The target is an RHS repeat domain-containing protein from Oceanospirillum beijerinckii: MQVQTNQQLPVSFRYDAQGRISQRITHLEDSEKPNIRTWYYDDNGEQPVRIQWEDGTSSQFEYDVEGNLVSTVNPAGHSERYQYGAFDKLIQSTDPLGASTFYFYNKEGEFSGVANS

The binder is a nanobody, and it starts as: QVQLVESGGGLVQAGGSLRLSCAASRRLSSIGSMAWFRQAPGKEREFVAKINLVTEFPTYGDSVKGRFTISRDKGKNTVYLQMDSLKPEDTAVYYCAASLQGNARTGESYFAYWGQGTQVTVSS

Modelled complex:
Amino acid sequence: MQVQTNQQLPVSFRYDAQGRISQRITHLEDSEKPNIRTWYYDDNGEQPVRIQWEDGTSSQFEYDVEGNLVSTVNPAGHSERYQYGAFDKLIQSTDPLGASTFYFYNKEGEFSGVANS
Amino acid sequence: QVQLVESGGGLVQAGGSLRLSCAASRRLSSIGSMAWFRQAPGKEREFVAKINLVTEFPTYGDSVKGRFTISRDKGKNTVYLQMDSLKPEDTAVYYCAASLQGNARTGESYFAYWGQGTQVTVSS
């Protein structure tokens, strides 16, 4: 006899003392160990500076003074960088090999196109 | 340019669950965010949930914390809103929205792309 138990995965969140989400815990019906994703913050930060993924690997993040993401380092150690223009809109991303993608907007502020270097 | 298409809305009894999906017509960018907003009759549109597409960090409105879960499919341009323990107060048109900004802001003005909405009705 087969029992169907995959209707909804239980998910819970934990919060740090400042009310920021610190963990996402997924309880799998057939597993004693839950999957856990953890977000780490600077003391005054609203956005995570490091994430430990469910598989134990990590990613790191940096932000500008406006709170925009300007740098990522993935679990393999590869970094990507981002630049912003008016109204905090993304205007350029640069991959780990130094290749850039440029993002353009019309006068209404709507995304209008991309170009590669 | 970018079209967002919501699906999964419908009628459900109080205490029940629904899962909404939002598909983007193309990949936005490596750092964008996708969000859900909702508007009940006679009320202003309110923020429901947001997920950063790089960090997968979720942000939730106070009225849905603990009951709703936003997630994404890493291989697709699709975001999901799992809605559990639904209440009649959750009845609204739910809108998917997207931004190229990588910050934590949740105001409507930070989202450039909007879907047409999907109706969710929770009966008692």

The site is a run of target strands and their connecting loops, rich in aromatic and aliphatic side chains such as W39, F61, L69, Y82 and L90, with charges at R37, E66 and D88. The nanobody reaches it mainly through its three CDR loops. Residues are numbered sequentially along each chain, with no antibody scheme. Every structure and every change in binding here is a prediction, and none has been measured. Each round mutates the working design, the best so far, and is compared with it.

Binder S30, in CDR1, only grazes the target's E80 and Y82. What is the verdict on S30→Y? Predicted to be neutral. The tyrosine packs against target Y103, F111 and V114, while binder V54 loses touch with target F61. Gain and loss may cancel, and the working design stands.

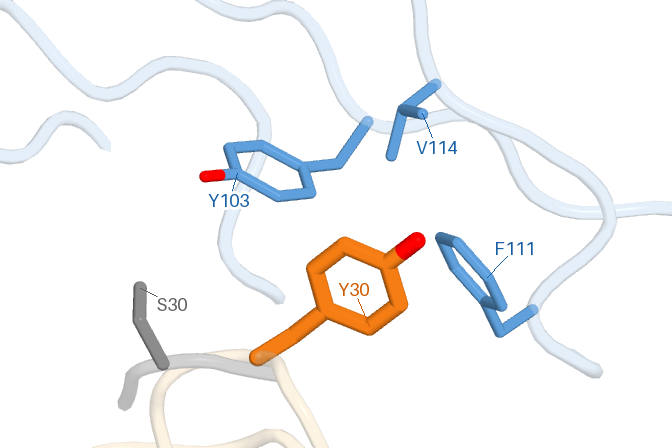
S30→Y near target Y103, F111 and V114, with the old side chain in gray, the new one in orange and target residues in blue. The close-ups each come from a single predicted structure, whose polar contacts are dashed; the text follows the consensus of the predictions, so the two can differ.

Binder G102, in CDR3, lightly brushes target Q47, G67, L69 and Y84. Should we worry that G102→L might wreck binding? Yes, binding is predicted to worsen, and serine-sized or larger alternatives aside, this leucine is dropped. The complex has no reliable modelled arrangement, so there are no contacts to read. Perhaps leucine is too bulky for the space around the glycine.

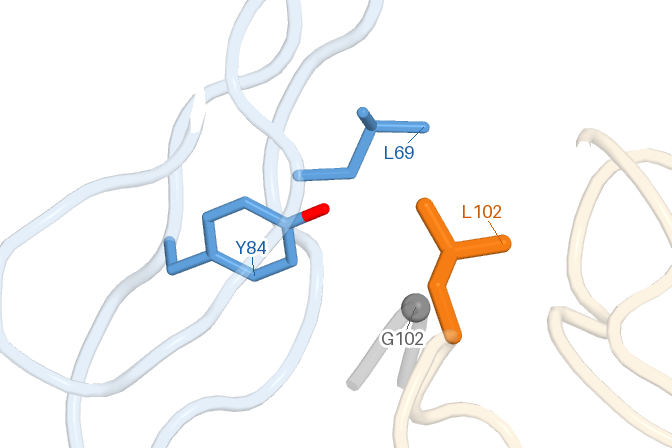
G102→L with target L69 and Y84.

Binder S29 rests on target Y103, V54 in CDR2 rests on target F61 and L69, and G102 makes only glancing contact. What verdict would you give S29→M, V54→T and G102→P together? Neutral; predicted binding is flat, and none is kept. The binder shifts, placing M29 on target V114, T54 on F61 and T72, and P102 on L69 and Y82. Other contacts come and go, including a lost hydrogen bond from binder N103 to target N68. The interface seems rearranged without being improved.

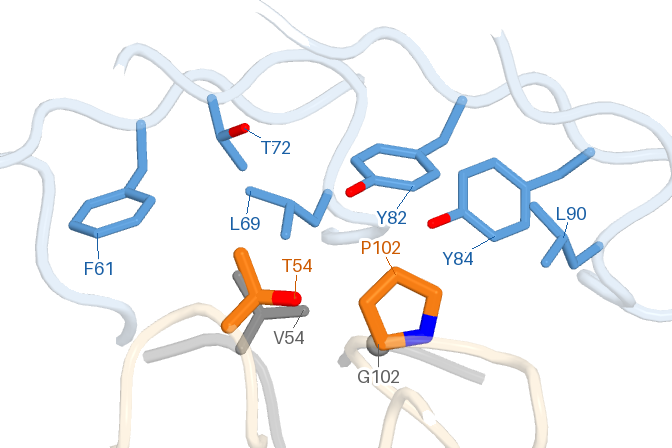
V54→T and G102→P among target F61, L69, T72 and Y82.

Beside binder V54, T55 packs against target I51 and F61. Over in CDR3, R105 forms a salt bridge with target D88 and a hydrogen bond to the backbone of E66. What is the expected outcome of V54→I, T55→F and R105→Y? Probably diminished binding, so all are set aside. No dependable pose emerges. Crowding in CDR2 and the loss of a positive charge are both plausible causes, and this round cannot separate them.

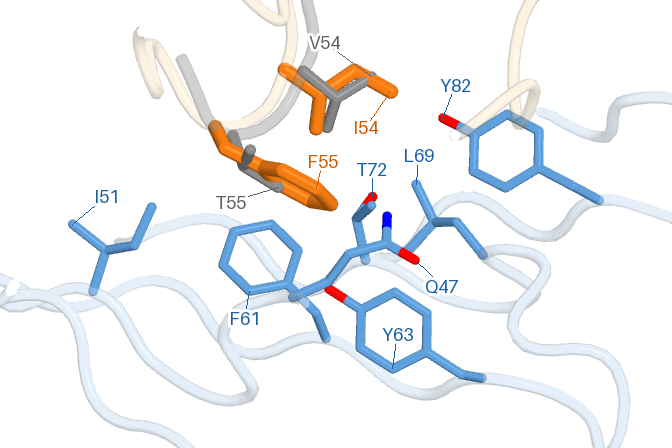
T55→F and V54→I near target I51, F61, Y63 and L69.

Now take binder R105 alone, with its links to target D88 and E66. Is binding worse or better with R105→K? Neither; it is predicted to be unchanged, and arginine stays. Lysine keeps the salt bridge to D88 but gives up the backbone hydrogen bond, which suggests that the charge matters more than that bond.

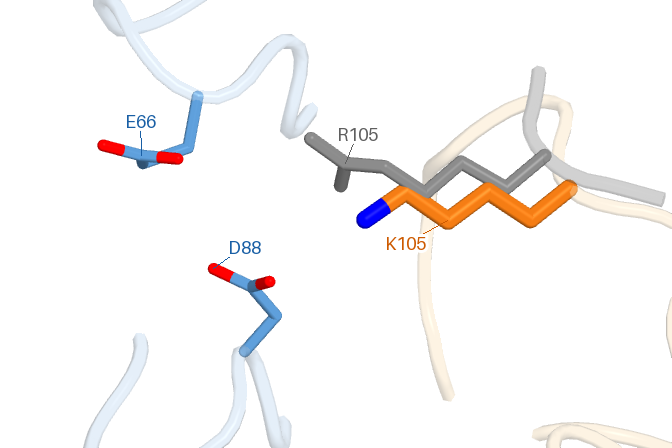
R105→K with target E66 and D88.

Binder R26, in CDR1, has no lasting contact with the target. Does R26→K bring stronger binding than the working design? No; predicted binding matches it, and the mutation is not kept. Lysine finds no partner either, as we might expect of a like-for-like swap outside the interface.

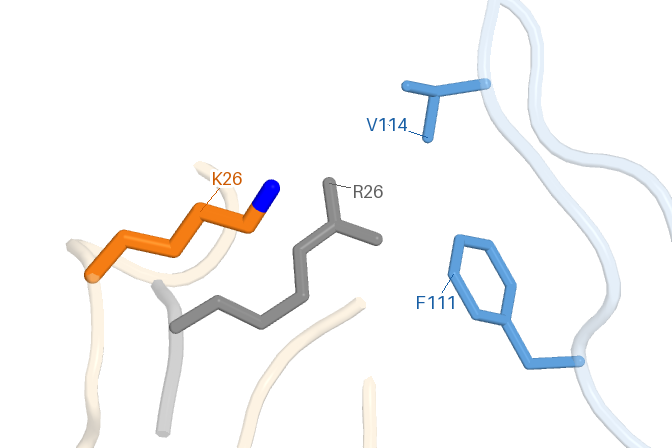
R26→K with target F111 and V114.

Stay in CDR1, where binder R26 is free, S29 lies against target Y103, and S30 skims target E80 and Y82. The verdict on R26→K, S29→Y and S30→T? Neutral in the prediction, so the working design holds. K26 and Y29 make no steady contact, while T30 packs on target L90 and Y103. Elsewhere, binder V54 leaves target F61 and R105 loses its hydrogen bond to E66. This stretch seems able to trade contacts with little consequence.

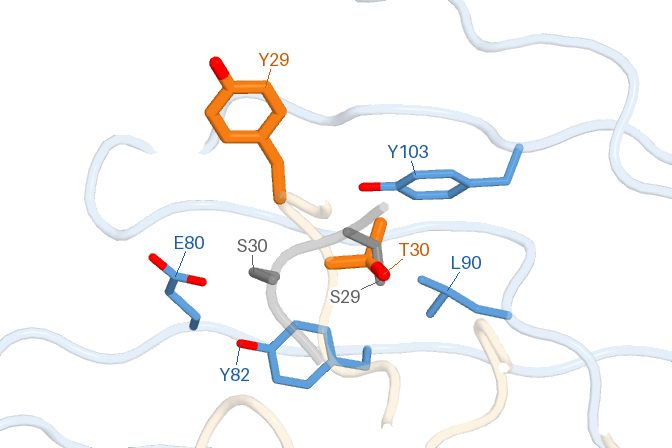
S30→T and S29→Y near target E80, Y82, L90 and Y103.

Binder Q101, in CDR3, hydrogen-bonds to the backbone of target F87 and packs on D88. Is there reason to fear Q101→A? No, it seems to leave predicted binding alone, though it earns no place in the working design. Alanine only brushes target N68, Y84 and D88, and binder V54 again slips off F61. The glutamine's contacts apparently contribute little.

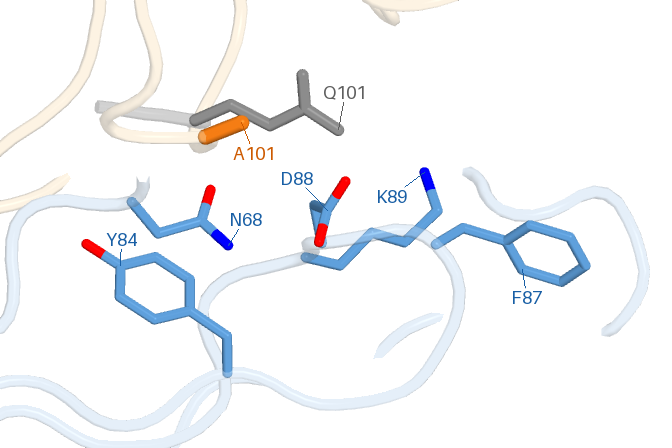
Q101→A with target N68, Y84, F87 and D88.

Binder T55 sits on target I51 and F61, P58 on target W39, and A104 on target Q47. How would you judge T55→M, P58→M and A104→N? Unfavourable; predicted binding goes down, and the set is discarded. The binder cannot be placed with confidence. A longer side chain at 55 may not fit, or removing the proline may loosen CDR2, but no single mutation can be blamed.

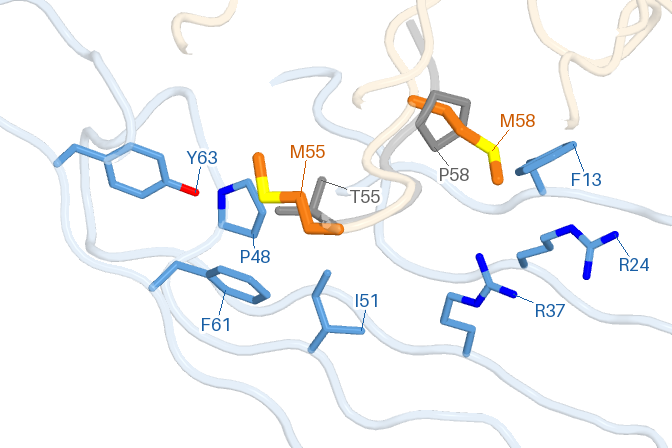
T55→M and P58→M near target F13, R37, I51 and F61.

Consider binder T55 again, on target I51 and F61, along with N103, which hydrogen-bonds to and packs on target N68, and Y113, which lies on target F111. What should we expect from T55→I, N103→S and Y113→V? Probably weaker binding, and none goes forward. The modelled placement is too uncertain to interpret. Every set that replaces T55 with a larger hydrophobic residue has now fared worse, which is suggestive, but shortening N103 or Y113 could equally explain this result.

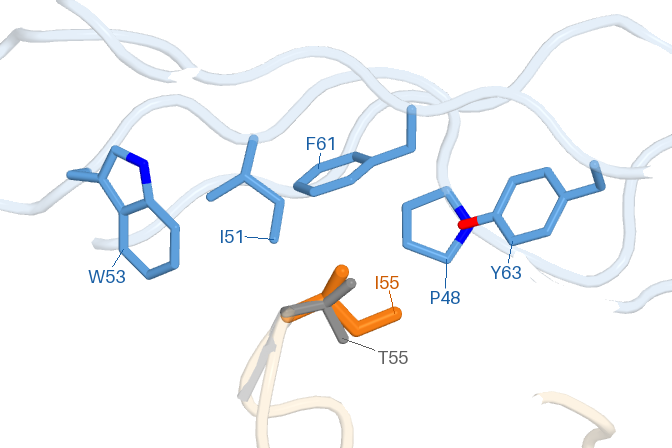
T55→I among target P48, I51, W53 and F61.

In CDR3, binder A104 touches target Q47, while T106 and A112 have no steady partners. Is binding worse or better with A104→L, T106→I and A112→V? Better, by prediction, and all three enter the working design. L104 still packs on Q47, I106 remains free, and V112 reaches target F111. Binder T55 gains packing on target P48, Q101 a hydrogen bond to the backbone of L90, and R105 packing on D88, although V54 leaves L69. Extra hydrophobic surface may seat the loop more snugly, but the credit belongs to the set.

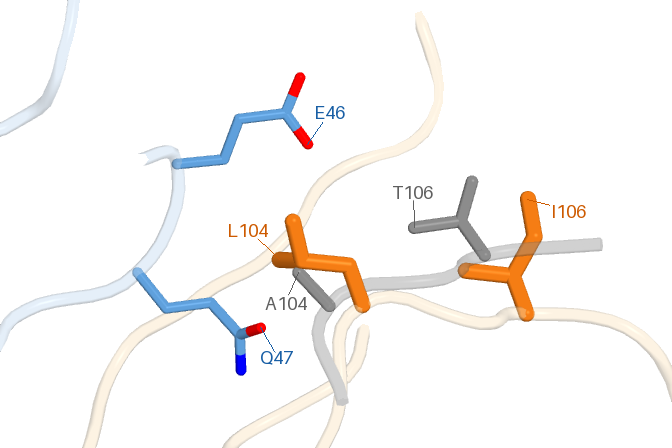
A104→L and T106→I near target E46 and Q47.

In this new working design, binder G102 grazes target Q47 and L69, and S109 grazes target K89. Binder R105 forms salt bridges with target E66 and D88 and hydrogen-bonds to N68 and the E66 backbone. Do G102→I, R105→A and S109→Y bring stronger binding? No, predicted binding weakens sharply, and they are rejected. No trustworthy pose remains. Alanine cannot pair with the acidic residues, and isoleucine may crowd position 102; either or both could be responsible, and the tyrosine is not cleared.

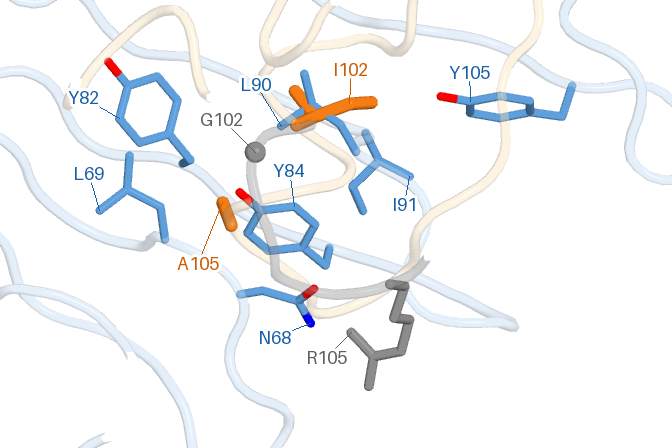
R105→A and G102→I, laid onto the earlier design's pose, near target N68, L69, Y82 and Y84.

Back in CDR2, binder F57 packs against target Y41 and P48. Your verdict on F57→L? Predicted to be beneficial, and leucine joins the working design. It packs on target W39 instead. A smaller, more flexible hydrophobic side chain may settle more easily here, though the exchange of contacts does not by itself explain the gain.

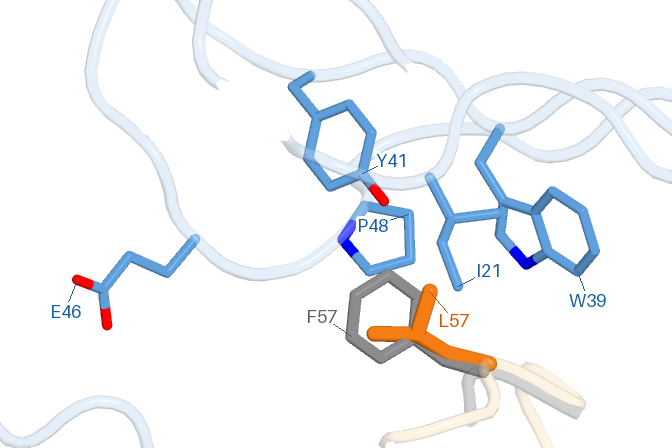
F57→L among target W39, Y41 and P48.

Binder G102 now does no more than brush target Q47. Should we be anxious about G102→T? No, it is predicted to enhance binding, and it is carried forward. Threonine packs on target L69 and hydrogen-bonds both to the L69 backbone and to Y84. Binder L100 gains packing on target L90 and N103 on G67, while Q101 loses a hydrogen bond to the backbone of D88. Threonine seems compact enough to fit where leucine may not have, and its hydroxyl suits the polar groups nearby.

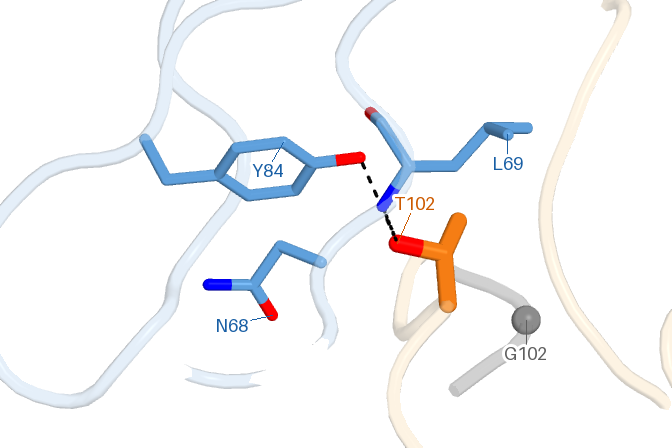
G102→T with target N68, L69 and Y84.

Binder S109, in CDR3, is only just within reach of target K89. What verdict would you give S109→Q? Neutral; computed binding is flat, and serine remains. Glutamine makes no persistent contact, so it probably just faces solvent.

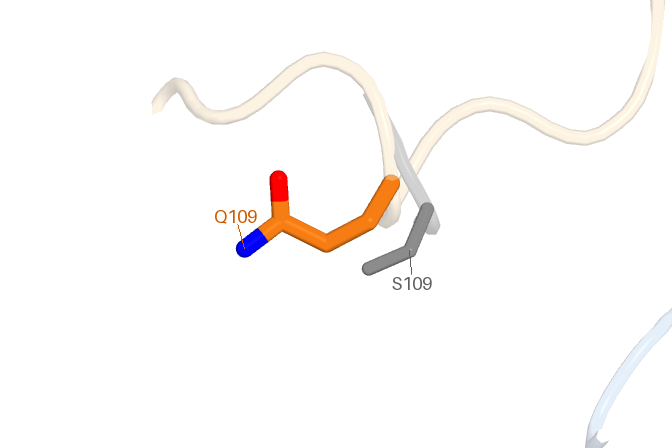
S109→Q, with no target residue close enough to be drawn.

Binder I31, in CDR1, packs against target Y82 and L90. What is the expected outcome of I31→M? Probably much diminished binding, so isoleucine is retained. Methionine touches the same residues, and binder Q101 even gains contacts with target F87 and D88, so the contacts do not explain the drop. One possibility is that branched, stiffer isoleucine fills this spot better than a flexible chain can.

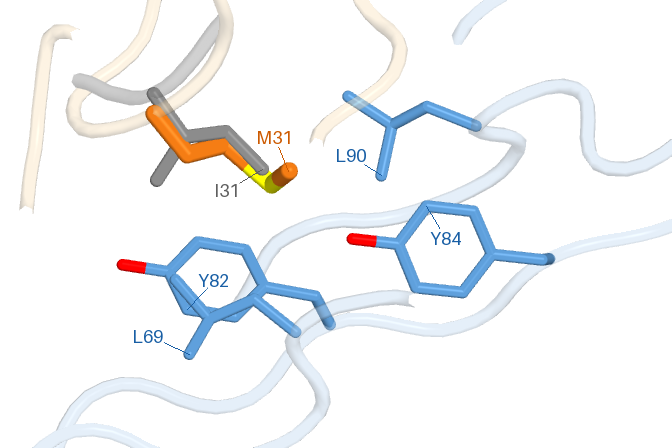
I31→M among target L69, Y82, Y84 and L90.

Return to binder T102, packed on target L69 and hydrogen-bonded to its backbone and to Y84. Is binding worse or better with T102→E? Far worse in the prediction, and threonine stays. Glutamate merely skims target N68 and L69 and makes neither hydrogen bond. Binder L100 and N103 lose their packing on target L90 and G67, although Q101 gains hydrogen bonds to the target backbone. A long, charged side chain probably suits this tight, partly hydrophobic spot poorly.

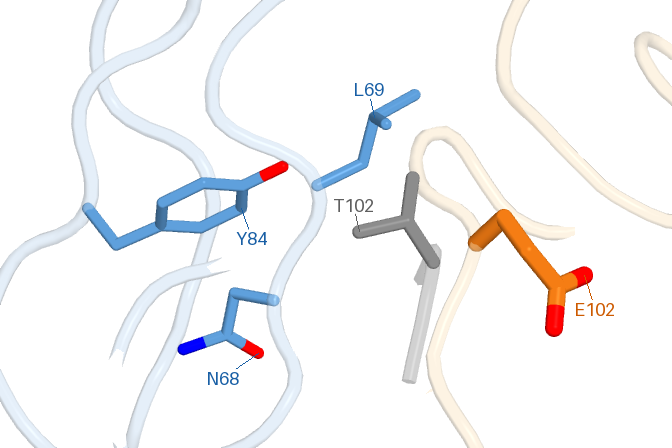
T102→E with target N68, L69 and Y84.

Starting from that same binder threonine, with its hold on target L69 and Y84, does T102→I bring stronger binding? No, binding is predicted to weaken greatly, and the working design is unchanged. Isoleucine packs on L69 and makes a backbone-to-backbone hydrogen bond with it, but the bond to Y84 is gone. Binder I31 comes off target Y82 and N103 off G67, while S30 gains Y103. Isoleucine is branched like threonine, so the missing hydroxyl, the extra bulk or both are the likely cause.

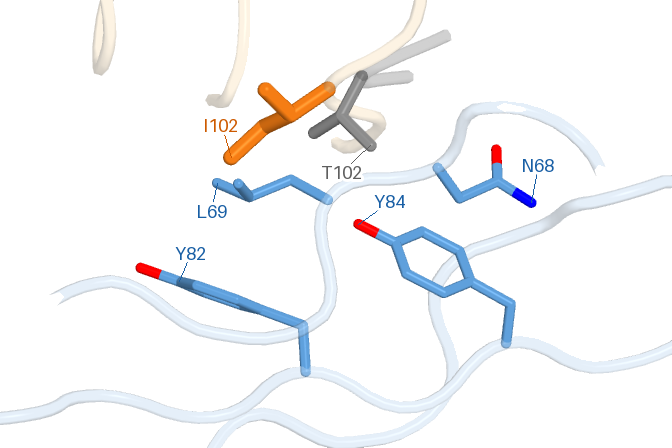
T102→I among target N68, L69, Y82 and Y84.

The best design overall carries F57→L, G102→T, A104→L, T106→I and A112→V, and is predicted to bind far better than the start, with a confidently modelled interface: QVQLVESGGGLVQAGGSLRLSCAASRRLSSIGSMAWFRQAPGKEREFVAKINLVTELPTYGDSVKGRFTISRDKGKNTVYLQMDSLKPEDTAVYYCAASLQTNLRIGESYFVYWGQGTQVTVSS

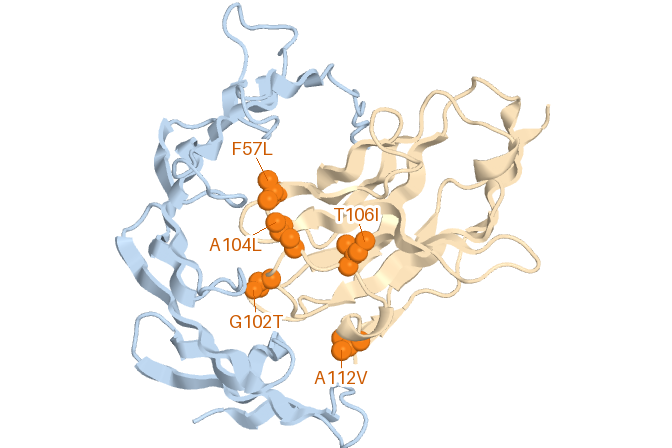
The final complex, with the target in pale blue, the binder in pale orange and the side chains that differ from the start as orange spheres.

So what does this target want from a binder? The predictions favor hydrophobic packing across its strands, held in place by a few polar contacts. The clearest preferences are at binder 102, for a small hydroxyl-bearing threonine between target L69 and Y84, and at binder 31, for isoleucine on target Y82 and L90. In CDR2 they favor leucine over phenylalanine at 57, which lies on target P48 in the final model, alongside V54 and T55 on the target's F61 patch and E56 paired with target R37.

In CDR3, they support keeping a positive charge at 105 facing target D88 and E66, with lysine about as good as arginine in the starting design. Binder L100 packs on target L90, Y103 and F111, and binder N103 bonds to target N68, though neither is tested alone. Aliphatic residues at binder 104, 106 and 112 are favored as a group, with L104 on target E46 and Q47 and V112 on F111.

Binder positions 26, 29, 30, 101 and 109 show little response to the mutations tried. The predictions argue against leucine, isoleucine or glutamate at 102 and methionine at 31. More tentatively, since these changes come only in combinations, they also argue against enlarging T55 or removing the charge at 105.